Client: The target is the flagellar protein FliJ from Pseudomonadota.

Target sequence: MASRSQLETLIDLAQRETDDAAKRLGAALKAVDDSQQKLDMLANYREDYAQRFQATMADGMTPMAYRNFQAFMGKLDSAILGQQEVVNFARVRSDQEKTAWQAAERKRMSYTTLDTRAQEHALKLENKRDQKAMDEHAARQAYYKR

Starting minibinder: SSEDEELLEILEAELEELRIQYEDALDDLTAAAAGFAAAPGDPKGLPEAEAVYVEAADVVKRIFGELFTTWDKIEALK

Backbone model:
Amino acid sequence: MASRSQLETLIDLAQRETDDAAKRLGAALKAVDDSQQKLDMLANYREDYAQRFQATMADGMTPMAYRNFQAFMGKLDSAILGQQEVVNFARVRSDQEKTAWQAAERKRMSYTTLDTRAQEHALKLENKRDQKAMDEHAARQAYYKR
Amino acid sequence: SSEDEELLEILEAELEELRIQYEDALDDLTAAAAGFAAAPGDPKGLPEAEAVYVEAADVVKRIFGELFTTWDKIEALK
């Protein structure tokens, strides 16, 4: 069974592990947000480009211009699909880091609970000694006052 | 006017050149995103793949800005 000094060392180590896991989780959540913003950017470019091209078609459009539009939109759609995979990767990573943080936090809390129970037990023993000393003092006082 | 027609021709040539650059930039981003998404288990290669991906995205953002600016100038002359 770990001593009180060993338990304090384990709590300190677990706190550092929890802090490190929290930093990795924070970075992973930022990566999800950053990658989603890039996906939104590409989607906005696609919408803007399509609207501008639709207005041009209303004025008349050669078959060559229409083919060039389709080729450009195809490449943009491929980039959007690739960006969706980056978002998916970032989300999987953030779930992994959340699980790792939860495990580190459970470990830290288990050591903290053991430390709290040890402190409560020590306090109960001290209170029993103090009460016993008090009772013996009162008994002596009663005996000598007679 | 003939000055407006000459400027329009210059801007339309610039837009066509920018379109080619945008296609190259989109191809680079597609490849970089695929490389970055495929490297989750290689910690030595992940920072490099991320850097290539971030740079490719920045290039796309800049070039689309230039494309739309040039397009607006063309529409203002019509």

Consultant: All structures and shifts in binding discussed here are computed predictions, unconfirmed by measurement.

Client: What does T30L do to the starting binder, our initial template?

Consultant: Predicted binding is far weaker. Thr30, in the binder's first helix, rests against target Ser78 and hydrogen-bonds to the backbone of Ala79. The leucine variant has no reliable placement; the missing hydroxyl and added bulk are both plausible causes.

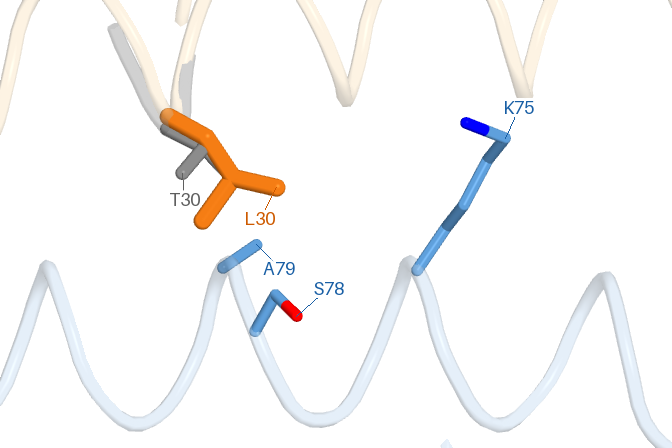
T30L is overlaid on the earlier pose, with the old side chain gray, the new one orange, and target Lys75, Ser78 and Ala79 blue. The close-ups each come from a single predicted structure, whose polar contacts are dashed; a bond that most other predictions lack is treated as absent in the text.

Client: And W71N, in the second helix?

Consultant: That is a large predicted loss. Binder Trp71 lies against target Tyr49 and Arg52, and with asparagine the binding mode becomes uncertain. A small amide probably cannot replace a broad ring against aromatic and arginine side chains.

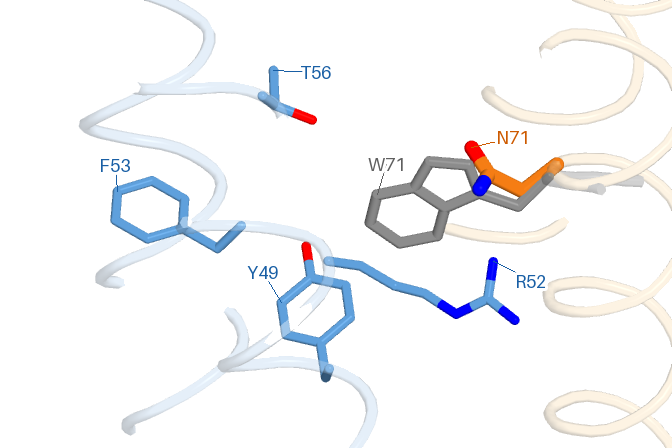
W71N is shown with target Tyr49, Arg52, Phe53 and Thr56.

Client: How does V60R fare?

Consultant: It is far inferior by the score. Val60, in the binder's second helix, only grazes target Leu42 and Tyr45. Arginine yields no dependable complex, perhaps because a long, charged side chain fits poorly beside that hydrophobic patch.

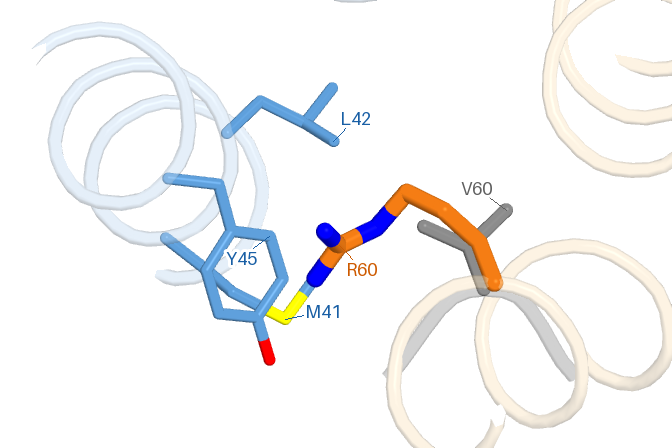
V60R is overlaid on the earlier pose beside target Met41, Leu42 and Tyr45.

Client: What about E23D+F68H?

Consultant: The pair is predicted to be very harmful. In the binder's first helix, Glu23 meets target Phe72 and Lys75; in its second, Phe68 nestles among target Tyr45, Asp48, Tyr49 and Arg52. A shorter acid and a smaller, more polar ring could each cost packing, but the new arrangement is uncertain and neither can be singled out.

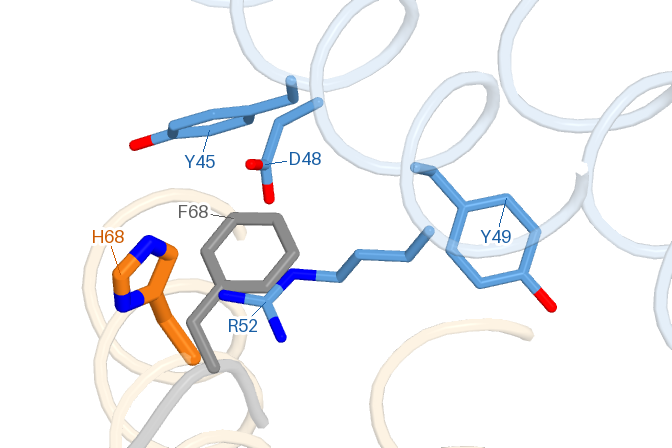
F68H is shown with target Tyr45, Asp48, Tyr49 and Arg52.

Client: And A33H+F64L?

Consultant: Predicted binding is much weaker, with no trustworthy pose. Binder Ala33 faces target Gly82, where histidine may lack room. Binder Phe64 touches target Tyr45, Phe72 and Leu76, a hydrophobic cluster that leucine may fill less well. Either change could be responsible.

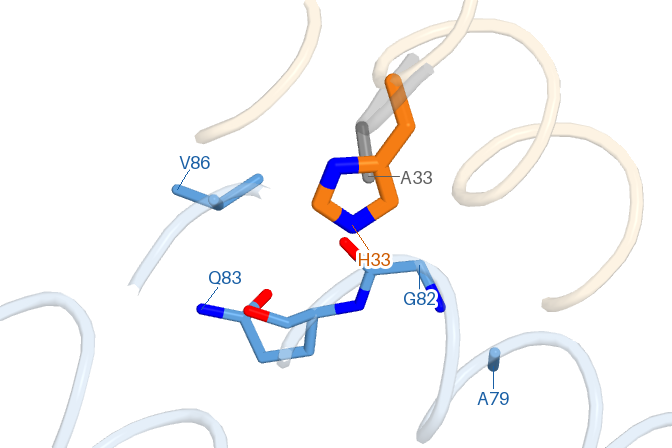
A33H is overlaid on the earlier pose near target Ala79, Gly82, Gln83 and Val86.

Client: What happens with F36Y?

Consultant: It brings a predicted gain and becomes the template. Phe36, in the binder's first helix, contacts target Val86; tyrosine keeps that contact and also reaches Phe89. The wider coverage of this hydrophobic patch may explain the gain.

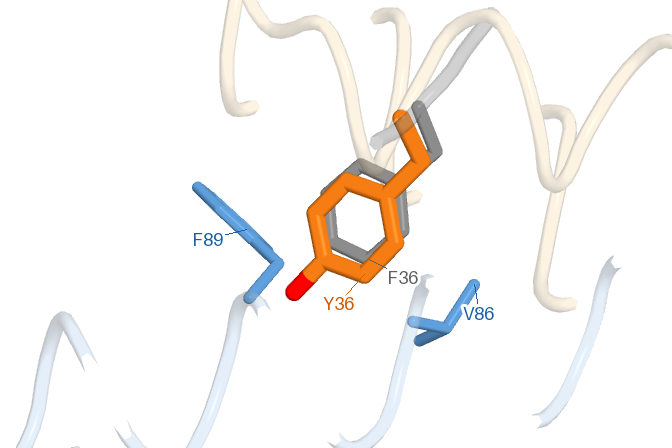
F36Y is shown with target Val86 and Phe89.

Client: How does L26Y compare with that template?

Consultant: It is far inferior by the score. Leu26, in the binder's first helix, fits against target Lys75 and Leu76. The tyrosine design cannot be placed reliably, which suggests that the site does not accommodate a bulky ring with a polar tip.

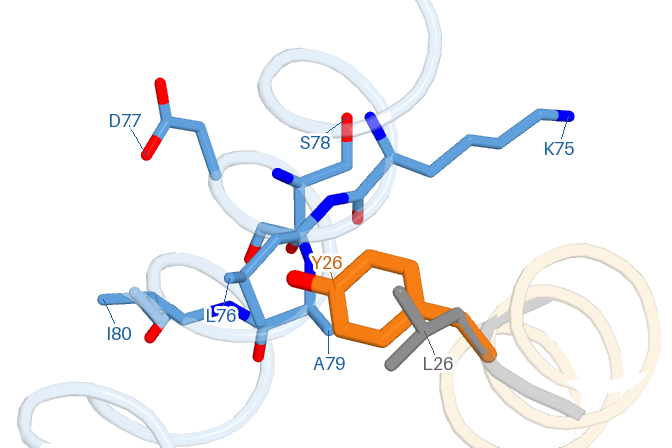
L26Y is overlaid on the earlier pose beside target Lys75 through Ile80.

Client: What does A39F do?

Consultant: Predicted binding is essentially unchanged, so the template keeps alanine. Binder Ala39 already sits against target Phe89, whereas phenylalanine only brushes it. The extra ring apparently adds no useful packing.

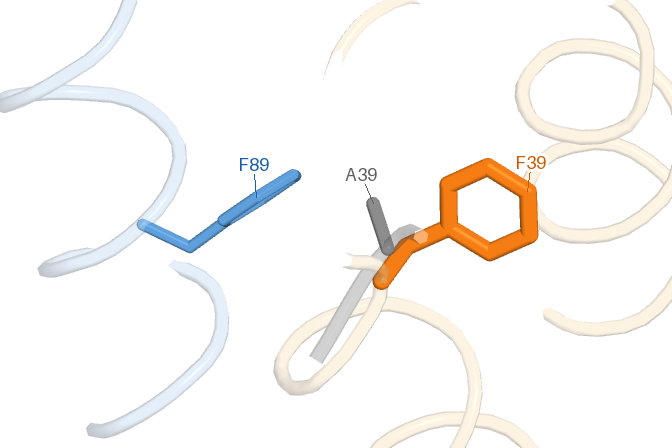
A39F is shown with target Phe89.

Client: And L26Q+Y36M?

Consultant: Together they give a large predicted loss and an unresolved binding mode. Glutamine puts a polar group where binder Leu26 meets target Lys75 and Leu76, while methionine removes the ring lying on target Val86 and Phe89. Both may weaken hydrophobic packing, though their effects cannot be separated.

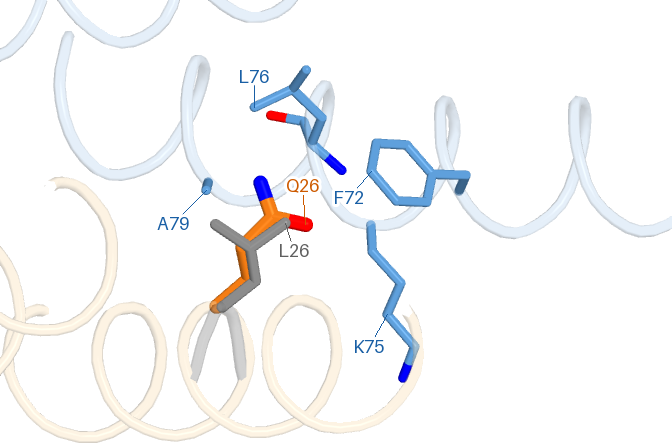
L26Q is overlaid on the earlier pose near target Phe72, Lys75, Leu76 and Ala79.

Client: What about K61G?

Consultant: It is predicted to be harmful. Lys61, in the binder's second helix, leans on target Met41; glycine loses that contact and merely skims target Tyr45. Lysine's hydrocarbon stem probably suits methionine, and glycine may also loosen the helix.

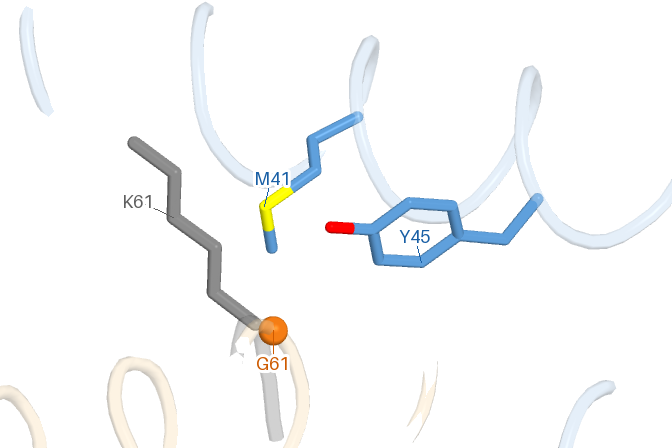
K61G is shown with target Met41 and Tyr45.

Client: How does K61A+W71Q come out?

Consultant: Predicted binding is far weaker, and no convincing complex emerges. The binder gives up both the lysine that meets target Met41 and the ring that covers target Tyr49 and Arg52. Alanine favors helices, so lost packing seems the likelier cause, at either site or both.

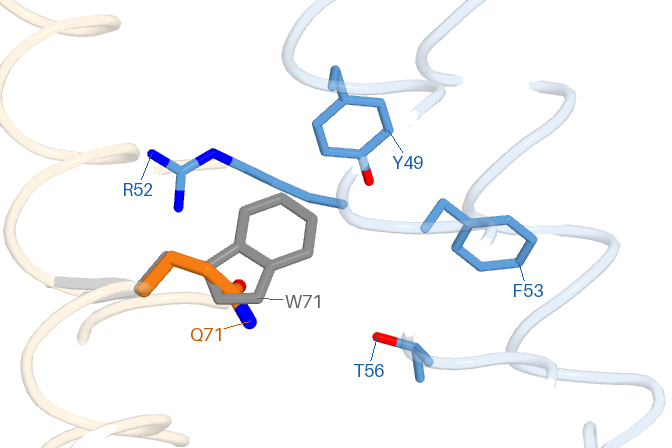
W71Q is overlaid on the earlier pose beside target Tyr49, Arg52, Phe53 and Thr56.

Client: And F68Y?

Consultant: That design is inferior by the score. Binder Tyr68 still presses against target Asp48 and Arg52 and gains a hydrogen bond to the backbone of Tyr49, but it loses phenylalanine's packing with Tyr45 and Tyr49. The bond apparently does not repay those aromatic contacts.

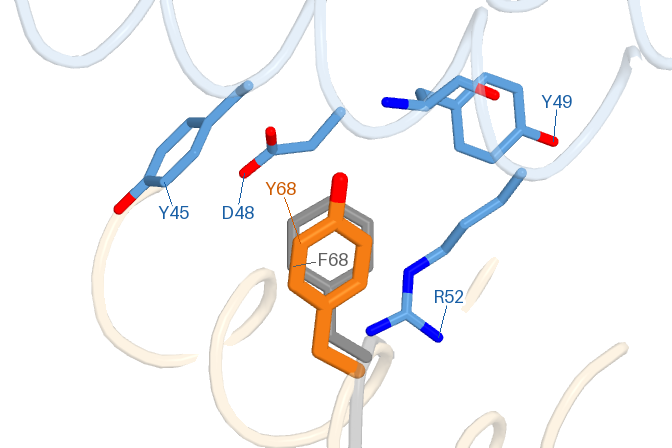
F68Y is shown with target Tyr45, Asp48, Tyr49 and Arg52.

Client: What happens with P40L?

Consultant: Predicted binding is stronger, and the change joins F36Y in the template. Pro40, at the end of the binder's first helix, has no consistent contact in the preceding template, whereas leucine reaches target Phe89 and Ala90. Phe89 also trades its contact with binder Tyr36 for one with Ala37. Leucine likely covers this nonpolar surface better.

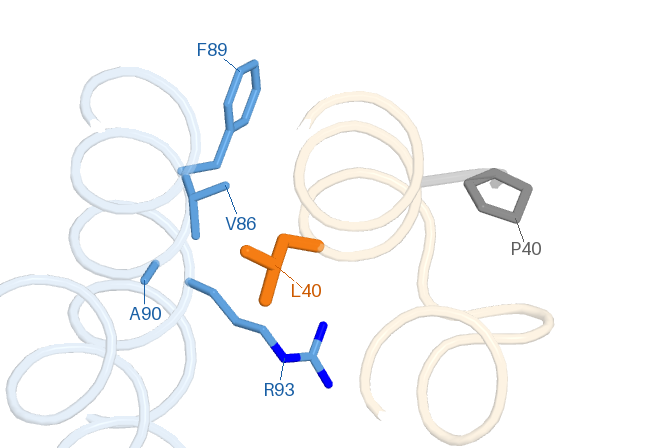
P40L is shown with the old binder overlaid on the new pose, near target Val86, Phe89, Ala90 and Arg93.

Client: What about W71Q alone?

Consultant: It is predicted to be very harmful, leaving the binder's placement in doubt. Removing binder Trp71 is therefore costly even with Lys61 intact. Like asparagine, glutamine presumably offers too little flat surface to target Tyr49 and Arg52.

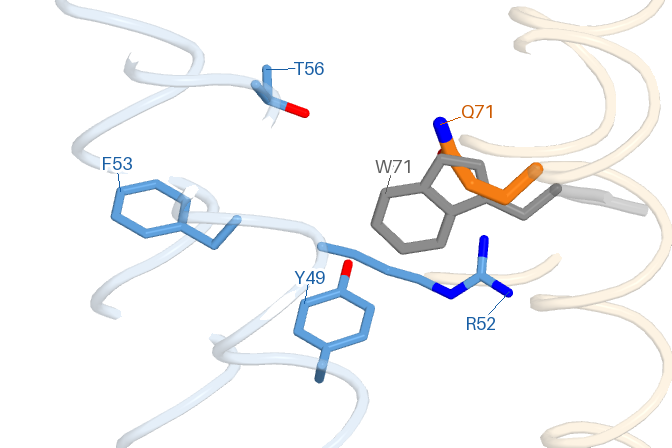
W71Q is shown with target Tyr49, Arg52, Phe53 and Thr56.

Client: How does L40F fare?

Consultant: It is about level by the score, so leucine stays. Binder Phe40 keeps the contacts with target Phe89 and Ala90 and adds packing against Arg93. Leucine may already supply most of what this patch rewards.

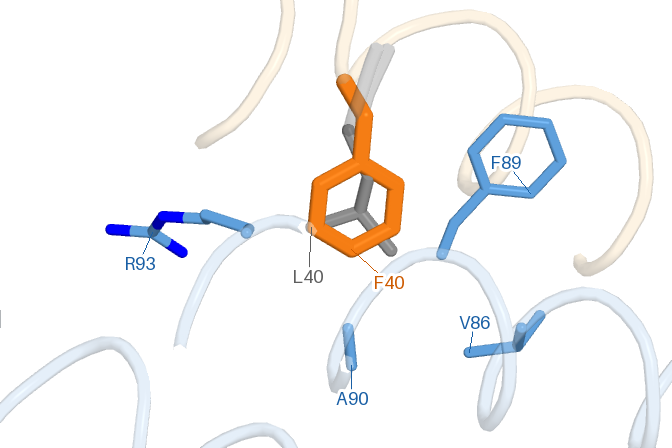
L40F is shown with target Val86, Phe89, Ala90 and Arg93.

Client: And E23D+Y36F?

Consultant: The predicted loss is large, and the binder shifts on the target. Its Glu23 and Tyr36 rest on target Lys75 and Val86 respectively; afterward, Asp23 scarcely reaches Lys75, and Phe36 only grazes target Ala31 and Val86. Binder Asp27, Tyr53 and Leu67 also lose their respective packing with target Lys75, Val86 and Tyr49. Undoing F36Y probably contributes, and the shorter acid may too, but E23D is not seen alone.

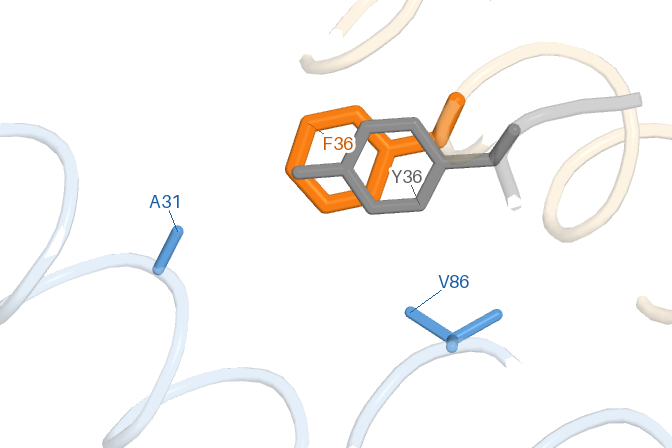
Y36F is shown with target Ala31 and Val86.

Client: What does Y22A+P43G do?

Consultant: This design is superior by the score, and both changes enter the template. In the binder's first helix, Ala22 retains tyrosine's contact with target Phe72. In its loop, Pro43 lies against target Arg93, which glycine hardly touches. Binder Glu23 picks up target Phe72, while binder Phe64 loses target Leu76. These contacts do not clearly explain the gain, and neither change can take sole credit.

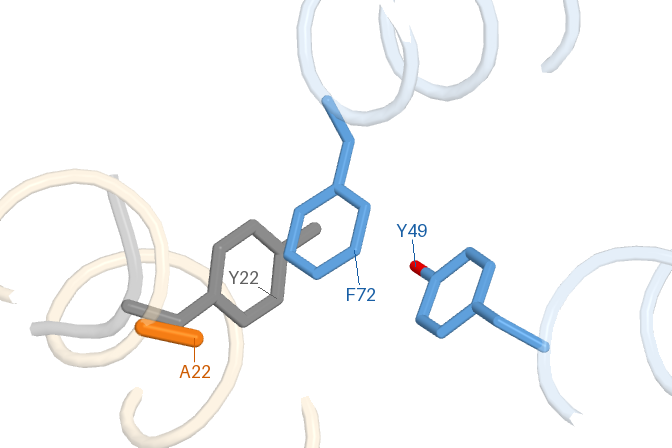
Y22A is shown with target Tyr49 and Phe72.

Client: What about A22V?

Consultant: It is predicted to be harmless but no real help, so alanine stays. Either binder residue touches target Phe72, and with valine, binder Phe64 regains target Leu76. A small nonpolar side chain seems sufficient here.

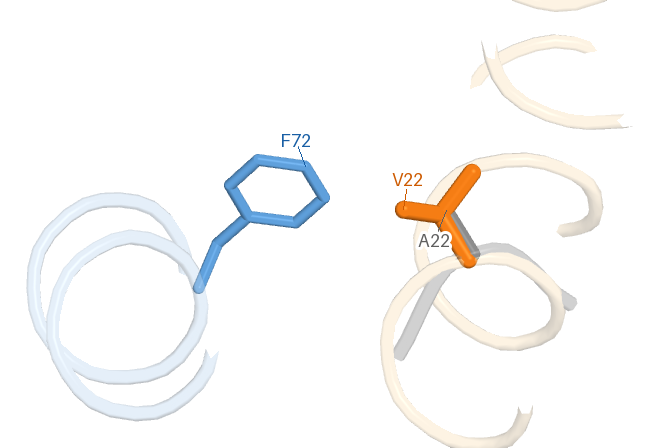
A22V is shown with target Phe72.

Client: Which design is best overall?

Consultant: The one carrying Y22A+F36Y+P40L+P43G, which has a confidently modelled interface and far stronger predicted binding than the start.

Its sequence: SSEDEELLEILEAELEELRIQAEDALDDLTAAAAGYAAALGDGKGLPEAEAVYVEAADVVKRIFGELFTTWDKIEALK

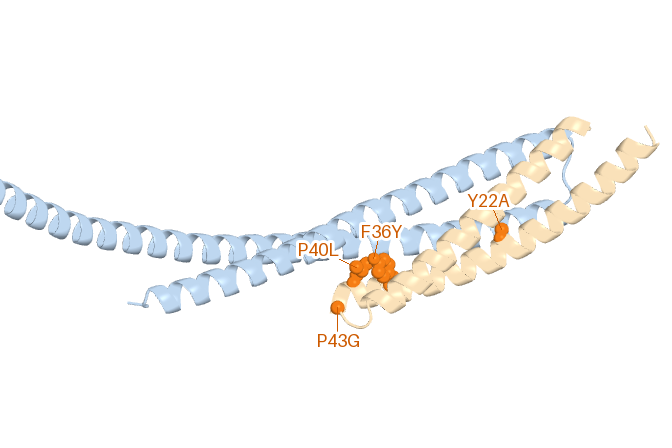
The whole final complex is shown with the target pale blue, the binder pale orange, and side chains that differ from the start as orange spheres.

Client: What does this target want from a binder?

Consultant: The predictions favor two helices presenting a long, largely hydrophobic face. On the binder's second helix, they favor Trp71 against target Tyr49 and Arg52, Phe68 against Tyr45 and Tyr49, and Lys61 against Met41. On the first, they favor Leu26 against target Lys75 and Leu76, Thr30 bonding to the Ala79 backbone, Tyr36 on Val86, and leucine or phenylalanine at position 40 over Phe89 and Ala90. Alanine or valine serves at binder position 22, alongside glycine at 43.

The modelled interface also retains binder Phe64 on target Tyr45 and Phe72, a hydrogen bond from binder Tyr53 to target Gln83, and salt bridges from binder Asp27 and Asp72 to target Lys75 and Arg52, though no design isolates their value.

In the binder, the predictions argue against amides at 71, tyrosine at 26 or 68, leucine at 30, arginine at 60 and glycine at 61. Keeping Glu23 long and Ala33 small also looks prudent, although that evidence comes only from paired changes.